Student: The target is the Immunity protein 35 domain-containing protein from Streptosporangiaceae.

Target sequence: MLTEPEARRLAEAEIARLCEEGRAYFDPEDTFVVSAMEECSIGWVYHYQSARYLRTGESTAALGGNAPILIGRRNGAILPTGTAYPIEHYIRDHEVSGE

Starting binder: MVELTEEAKNLIDIALKQQEGKPVSYKVLNSYRDEDGNLIVQVLAESGKVYEVKFLYTEKGSDEDVFVKELTEEEKQRVLAAQ

Predicted starting complex, target first:
């Protein structure tokens, strides 16, 4: 079973990967950072946002379609989420499937 | 042209509202899959700006991370000229 610091490290690695996937769409000096964390029954949810947006409030820097990162408690798997529903929907789906 | 789901259209609405600071209507200029399977959509907003939206492909479903950028004037002209 993971601890929260271990899960955060995994989430930060995934956020860094996503930043590189979207690099062409953002200021090359911007980064993505964890903006909030929620613990739930099956693991931890990490919300992330543009560091530039958090510093400046500039709306064009804000991430709008970024799904939160859900790290599973058992083995650190990244459990799929999305932006179409509240995070509780995706958590419930994974609880039902036994993730 | 790749057909857009209602979810994809809703995410484009959200992305454009965030870029422009208010709800805006748009016309889809292009939609296609890149070599990695990501959905790329180029839209002309009613403001006259052209945006490119990238939906990251995942093996598990349609709920994808979304990136948006306003095209430069040069990029916009190339996209519009290809219409």
């Amino acid at each position: 079973m993971l601890t929260e610091p271990e899960a955060r490290r995994l989430a930060e690695a995934e956020i860094a990967r996503l930043c590189e996937e979207g690099r062409a769409y953002f200021d090359p000096e911007d980064t993505f950072v964890v903006s909030a964390m929620e613990e739930c029954s099956i693991g931890w949810v990490y919300h992330y946002q543009s560091a530039r947006y958090l510093r400046t409030g500039e709306s064009t820097a804000a991430l709008g379609g970024n799904a939160p990162i859900l790290i599973g408690r058992r083995n650190g798997a990244i459990l799929p989420t999305g932006t179409a529903y509240p995070i509780e929907h995706y958590i419930r789906d994974h609880e039902v499937s036994g993730e | 042209m790749v057909e857009l789901t209602e979810e994809a259209k809703n995410l484009i609405d959200i992305a454009l509202k965030q870029q422009e600071g208010k709800p805006v209507s748009y016309k889809v200029l292009n939609s296609y899959r890149d070599e990695d399977g990501n959905l790329i959509v180029q839209v002309l907003a009613e403001s006259g700006k052209v945006y490119e939206v990238k939906f990251l492909y995942t093996e598990k479903g349609s709920d994808e991370d979304v990136f948006v950028k306003e095209l430069t004037e040069e990029e916009k002209q190339r996209v519009l000229a290809a219409q």

Every structure and binding effect we discuss is computed, not measured.

The first variant pairs D65W with K69W in the binder's fourth strand. Asp65 hydrogen-bonds to target Tyr48 and the Ala67 backbone and rests against Asn66, while Lys69 lies against target Tyr25. Is predicted binding up, down or flat?

Tutor: Far down, with no reliable bound arrangement. Losing aspartate's hydrogen bonds or adding bulky rings could be responsible, but this pair doesn't separate the two replacements.

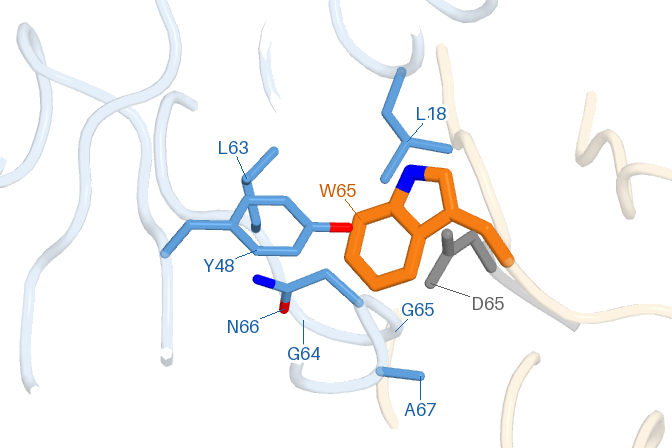
D65W overlaid on the earlier pose, with the old side chain gray, the new one orange, and target residues including Tyr48, Asn66 and Ala67 blue. In every panel, a dashed line is a polar contact in that particular model; the text counts only contacts that most of the models share.

Student: Binder Ser62 sits in a loop, with no consistent target contact. Is binding lost with S62L?

Tutor: Yes, predicted binding declines steeply, and the binder's placement becomes uncertain. The contacts don't explain this; perhaps the loop needs a small, polar residue.

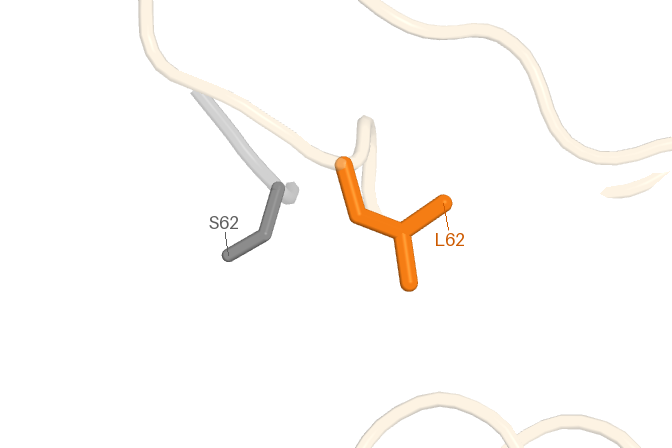
S62L overlaid on the earlier pose, with no target residue near enough to draw.

Student: Ile40, in the binder's second strand, only grazes target Tyr25. Would I40T help or hurt?

Tutor: It is predicted to hurt badly, leaving no dependable complex. Smaller, more polar threonine may weaken the binder's own packing.

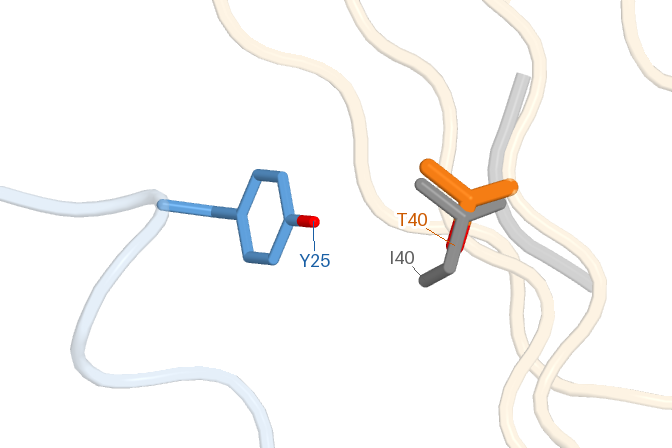
I40T beside target Tyr25.

Student: Ile14, in the binder's first helix, brushes target Gly64. Is I14L likely to make the binder stickier?

Tutor: No, its predicted grip is about unchanged. Leucine makes no lasting target contact, but there seems little to lose. The starting design remains the running best.

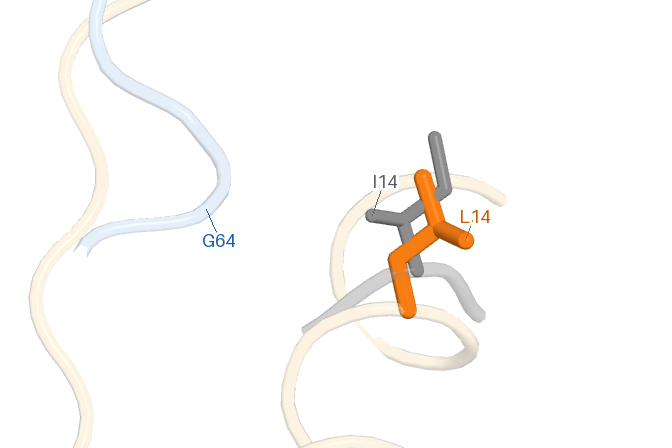
I14L near target Gly64.

Student: K69M changes only binder Lys69, which leans on target Tyr25. Is binding up, down or flat?

Tutor: Sharply down in the prediction, with no clear docking position. Methionine is also long and flexible, so lysine's charged tip may be what matters. Tryptophan lacks that tip too.

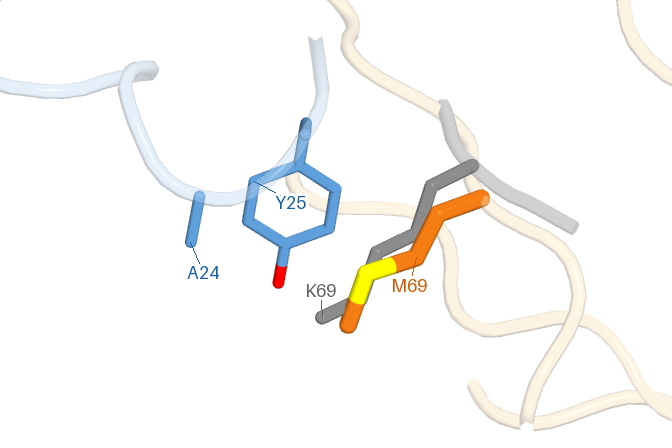
K69M with target Ala24 and Tyr25.

Student: Leu11, in the binder's first helix, just reaches target Thr83. Is binding lost with L11F?

Tutor: No, it's predicted to be preserved. Phe11 settles against target Gly65, and binder Asp65 gains contact with target Leu18, while binder Asp63 loses contact with target Gly82. These shifts may cancel, and the replacement isn't kept.

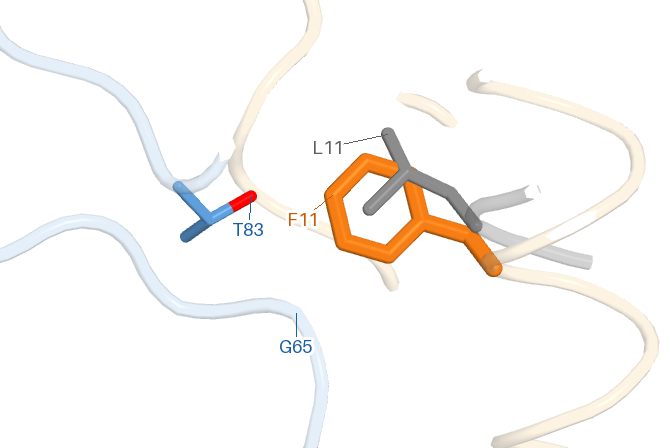
L11F with target Gly65 and Thr83.

Student: Lys54, in the binder's third strand, hydrogen-bonds to the backbone of target Glu21 and lies against Tyr25. Would K54M help or hurt?

Tutor: Neither, really, as modelled. Methionine gives up the hydrogen bond but still meets target Tyr25, suggesting that a long side chain's packing is enough here. The running best keeps lysine.

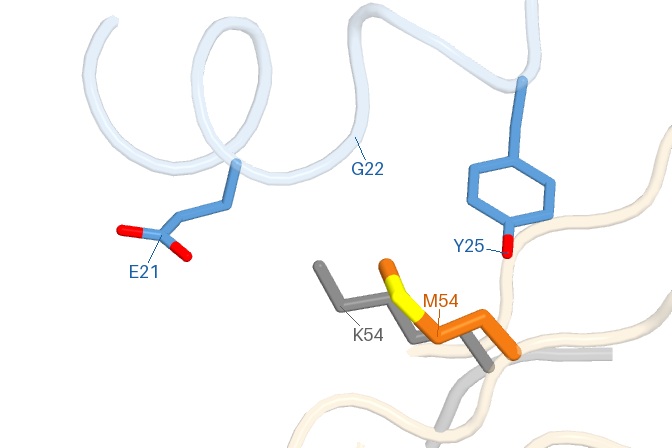
K54M with target Glu21, Gly22 and Tyr25.

Student: In the binder's first helix, Glu7 skims target Ala84, and Gln18 hydrogen-bonds to the backbone of target Gly64. Are E7F and Q18I together likely to make it stickier?

Tutor: No, it's expected to be less sticky, and its placement is unreliable. Both replacements trade polar groups for hydrophobic ones, and isoleucine can't make glutamine's side-chain hydrogen bonds, but either could be at fault.

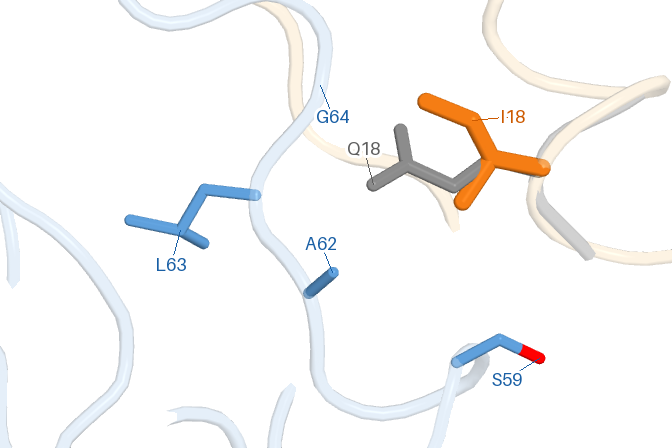
Q18I overlaid on the earlier pose, near target Ser59, Ala62, Leu63 and Gly64.

Student: Phe67, in the binder's fourth strand, nestles among target Gly22, Tyr25, Phe26 and Phe32. Up, down or flat after F67L?

Tutor: Predicted binding is far down, and no convincing complex emerges. Leucine is hydrophobic, but probably can't fill this aromatic pocket as a flat ring does.

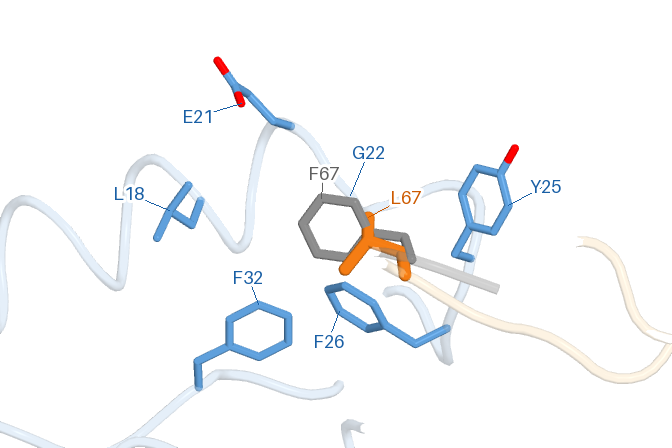
F67L among target Gly22, Tyr25, Phe26 and Phe32.

Student: Leu56, in the binder's third strand, rests on target Glu21. Is binding lost with L56Y?

Tutor: Yes, computed binding falls a long way, with no trustworthy placement. Tyrosine's larger ring may not fit against that target helix.

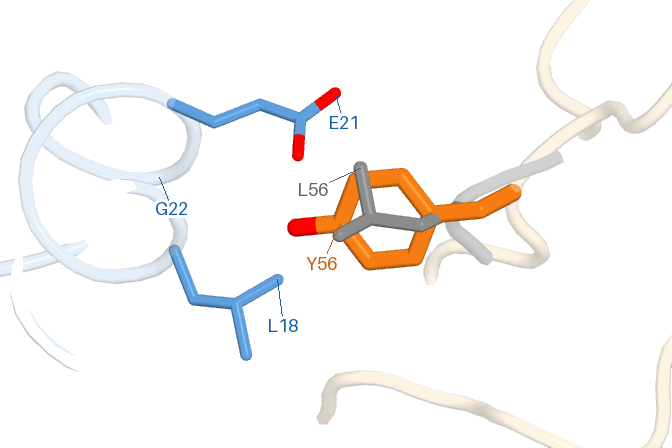
L56Y near target Leu18, Glu21 and Gly22.

Student: F67Y adds a hydroxyl to the binder ring in the target's aromatic pocket. Would it help or hurt?

Tutor: Hurt, severely, according to the prediction, and the bound arrangement is uncertain. The hydroxyl may lack room or a hydrogen-bond partner there.

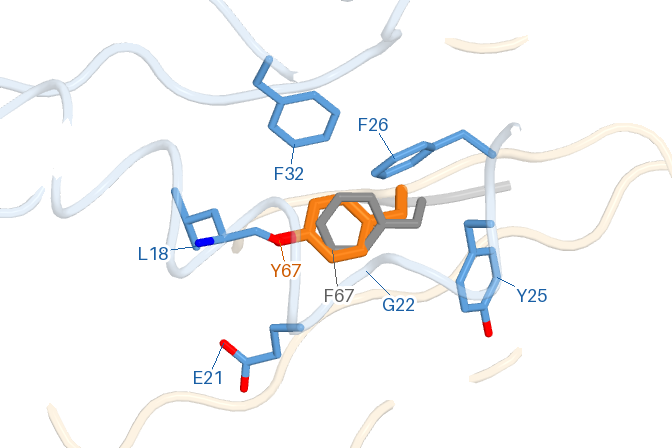
F67Y with target Gly22, Tyr25, Phe26 and Phe32.

Student: Is F67K, facing that same pocket, likely to make the binder stickier?

Tutor: No, it's predicted to be less sticky, again without a settled position. A flexible, charged chain presumably replaces the ring poorly, though the contacts don't explain why the drop is smaller than with leucine or tyrosine.

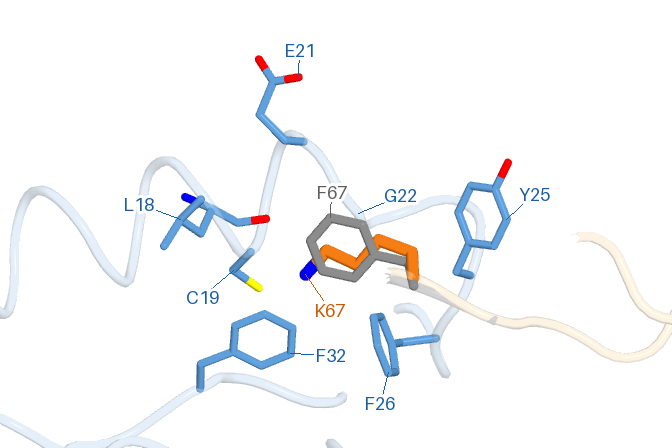
F67K overlaid on the earlier pose, among target Tyr25, Phe26 and Phe32.

Student: Binder Lys54 touches target Glu21 and Tyr25, while Glu64, in the binder's fourth strand, grazes target Gly65 and Thr83. Up, down or flat with K54V plus E64R?

Tutor: Down, as predicted, with no reliable complex to inspect. Valine may be too short to reach target Tyr25 as lysine and methionine do, or the charge reversal may be unfavorable. The start is still the running best.

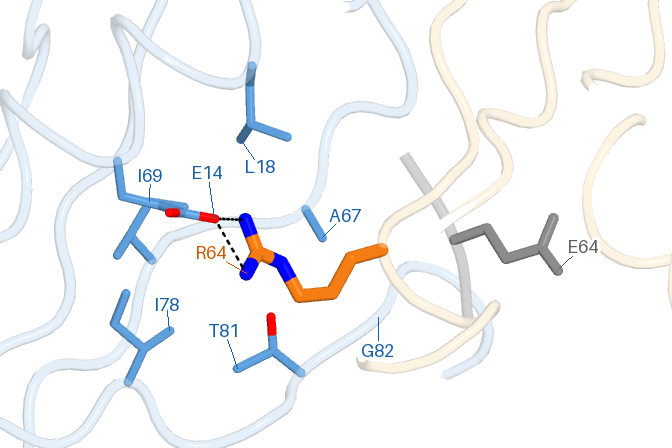
E64R near target Glu14, Leu18, Ala67 and Thr81.

Student: Binder Gln18 bonds to the backbone of target Gly64, and Val68, in the binder's fourth strand, brushes target Tyr25. Is binding lost with Q18L plus V68I?

Tutor: No, the prediction shows a large gain, and both replacements enter the running best. Binder Leu18 lies against target Ser59 and Ala62, with a backbone hydrogen bond to Ser59. Binder Ile68 still only brushes target Tyr25, and binder Asp63 loses contact with target Gly82. Leucine's new packing is a plausible cause, though neither replacement is tested alone. The earlier Q18I variant may differ because isoleucine branches nearer the backbone, or because it includes E7F.

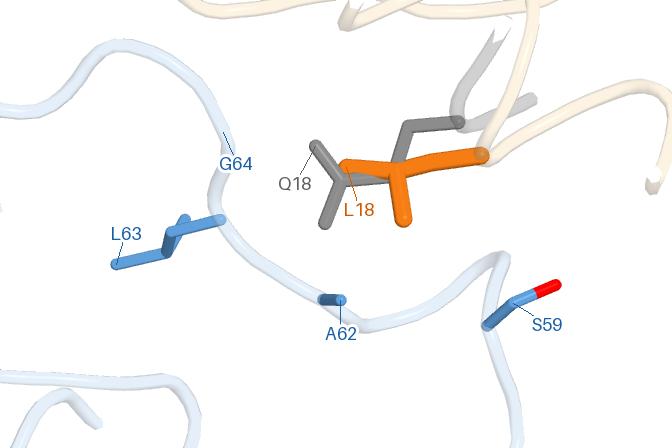
Q18L with target Ser59, Ala62, Leu63 and Gly64.

Student: In this running best, the binder's loop residue Asp63 has no consistent target contact. Would D63I help or hurt?

Tutor: It's predicted to help, and is carried forward. Ile63 only skims target Ala67, Gly82 and Thr83, but binder Glu7 and Ser62 gain hydrogen bonds to the backbones of target Ala84 and Thr81, respectively. Against that, binder Asp65 loses its bond to target Ala67, and binder Glu64 approaches the similarly charged target Glu14. The benefit may come indirectly, from the loop settling differently.

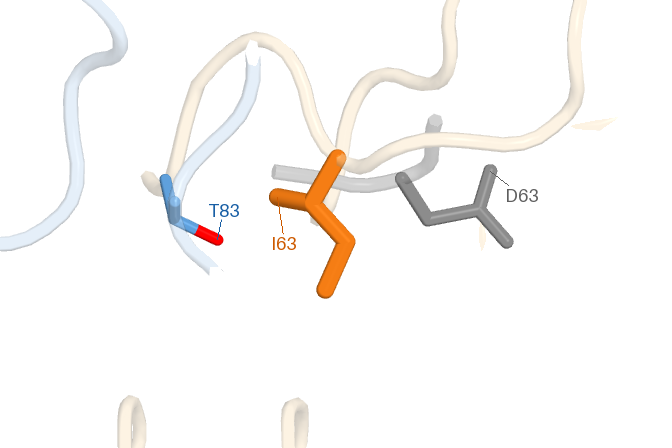
D63I beside target Thr83.

Student: Glu52, in the binder's third strand, both hydrogen-bonds to target Tyr25 and lies against it. Is E52I likely to make the binder stickier?

Tutor: No, it's expected to be far less sticky than the running best, with no dependable placement. Isoleucine can't accept a hydrogen bond through its side chain, which probably matters beside this tyrosine.

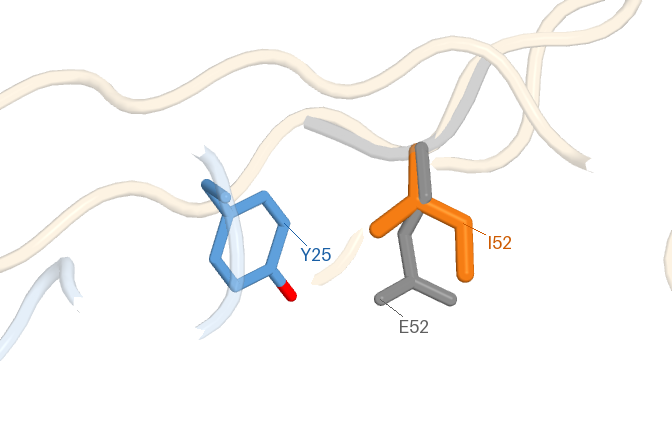
E52I overlaid on the earlier pose, beside target Tyr25.

Student: Binder Phe67 now contacts target Glu21, Gly22, Tyr25 and Phe32. Is binding up, down or flat after F67Y in this background?

Tutor: Far down again in the prediction, without a clear bound arrangement. The changes elsewhere apparently leave the pocket no more welcoming to a hydroxyl, and phenylalanine stays.

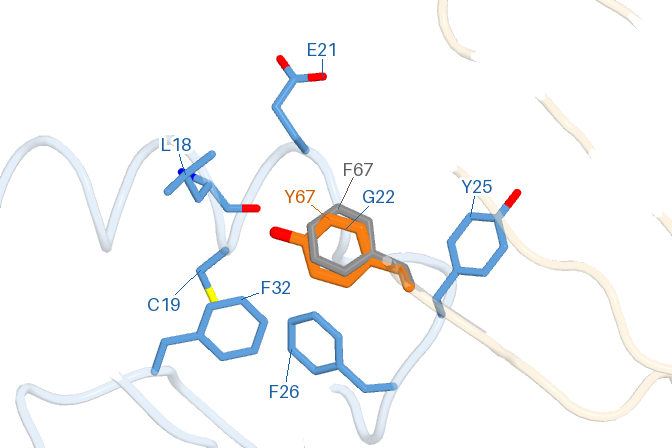
F67Y overlaid on the earlier pose, among target Glu21, Gly22, Tyr25 and Phe32.

Student: Thr58, in a binder loop, has no lasting contact with the target. Is binding lost with T58N?

Tutor: No, predicted binding is gained, and the replacement is kept. Asn58 hydrogen-bonds to the backbone of target Thr81, while binder Ser62 loses its bond there and binder Glu59 comes to rest on target Pro80. Asparagine's amide may reach that backbone more easily than threonine's hydroxyl.

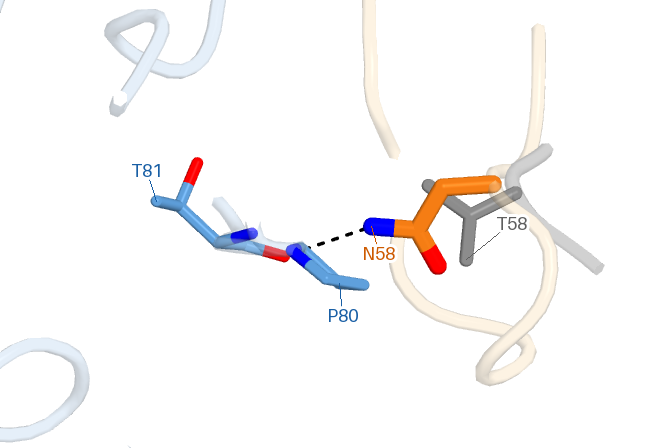
T58N with target Pro80 and Thr81.

Student: Which design is best overall?

Tutor: The one carrying Q18L, T58N, D63I and V68I. It is predicted to bind far better than the start, with a confidently modelled interface.

Final binder: MVELTEEAKNLIDIALKLQEGKPVSYKVLNSYRDEDGNLIVQVLAESGKVYEVKFLYNEKGSIEDVFIKELTEEEKQRVLAAQ

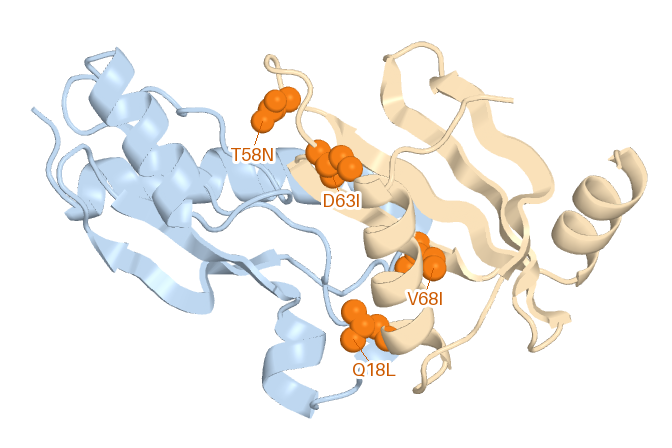
The whole final complex, with the target pale blue, the binder pale orange, and side chains that differ from the start as orange spheres.

Student: What does this target want from a binder?

Tutor: The predictions favor phenylalanine at binder position 67, against target Gly22, Tyr25 and Phe32. They also favor surrounding target Tyr25 with a hydrogen-bonding glutamate at binder position 52, lysine at 69, and a long side chain, lysine or methionine, at 54. Nearby, binder Leu56 suits target Glu21.

Along the target's loops, binder Asp65 meets Asn66 and hydrogen-bonds to target Tyr48, and binder Val66 lies on target Gly65. Binder Glu64 pairs backbones with target Ala67 and forms a salt bridge with target Arg17. The predictions also favor leucine at binder position 18, tested together with isoleucine at 68, plus asparagine at 58 to reach the target's backbone and isoleucine at 63.

They tolerate the hydrophobic swaps tried at binder positions 11 and 14. They argue against leucine, tyrosine or lysine at 67, a bulky ring at 56, and removing the charged ends at 52 or 69. They also favor keeping binder Ile40 and Ser62, where a replacement can be costly despite little direct contact with the target.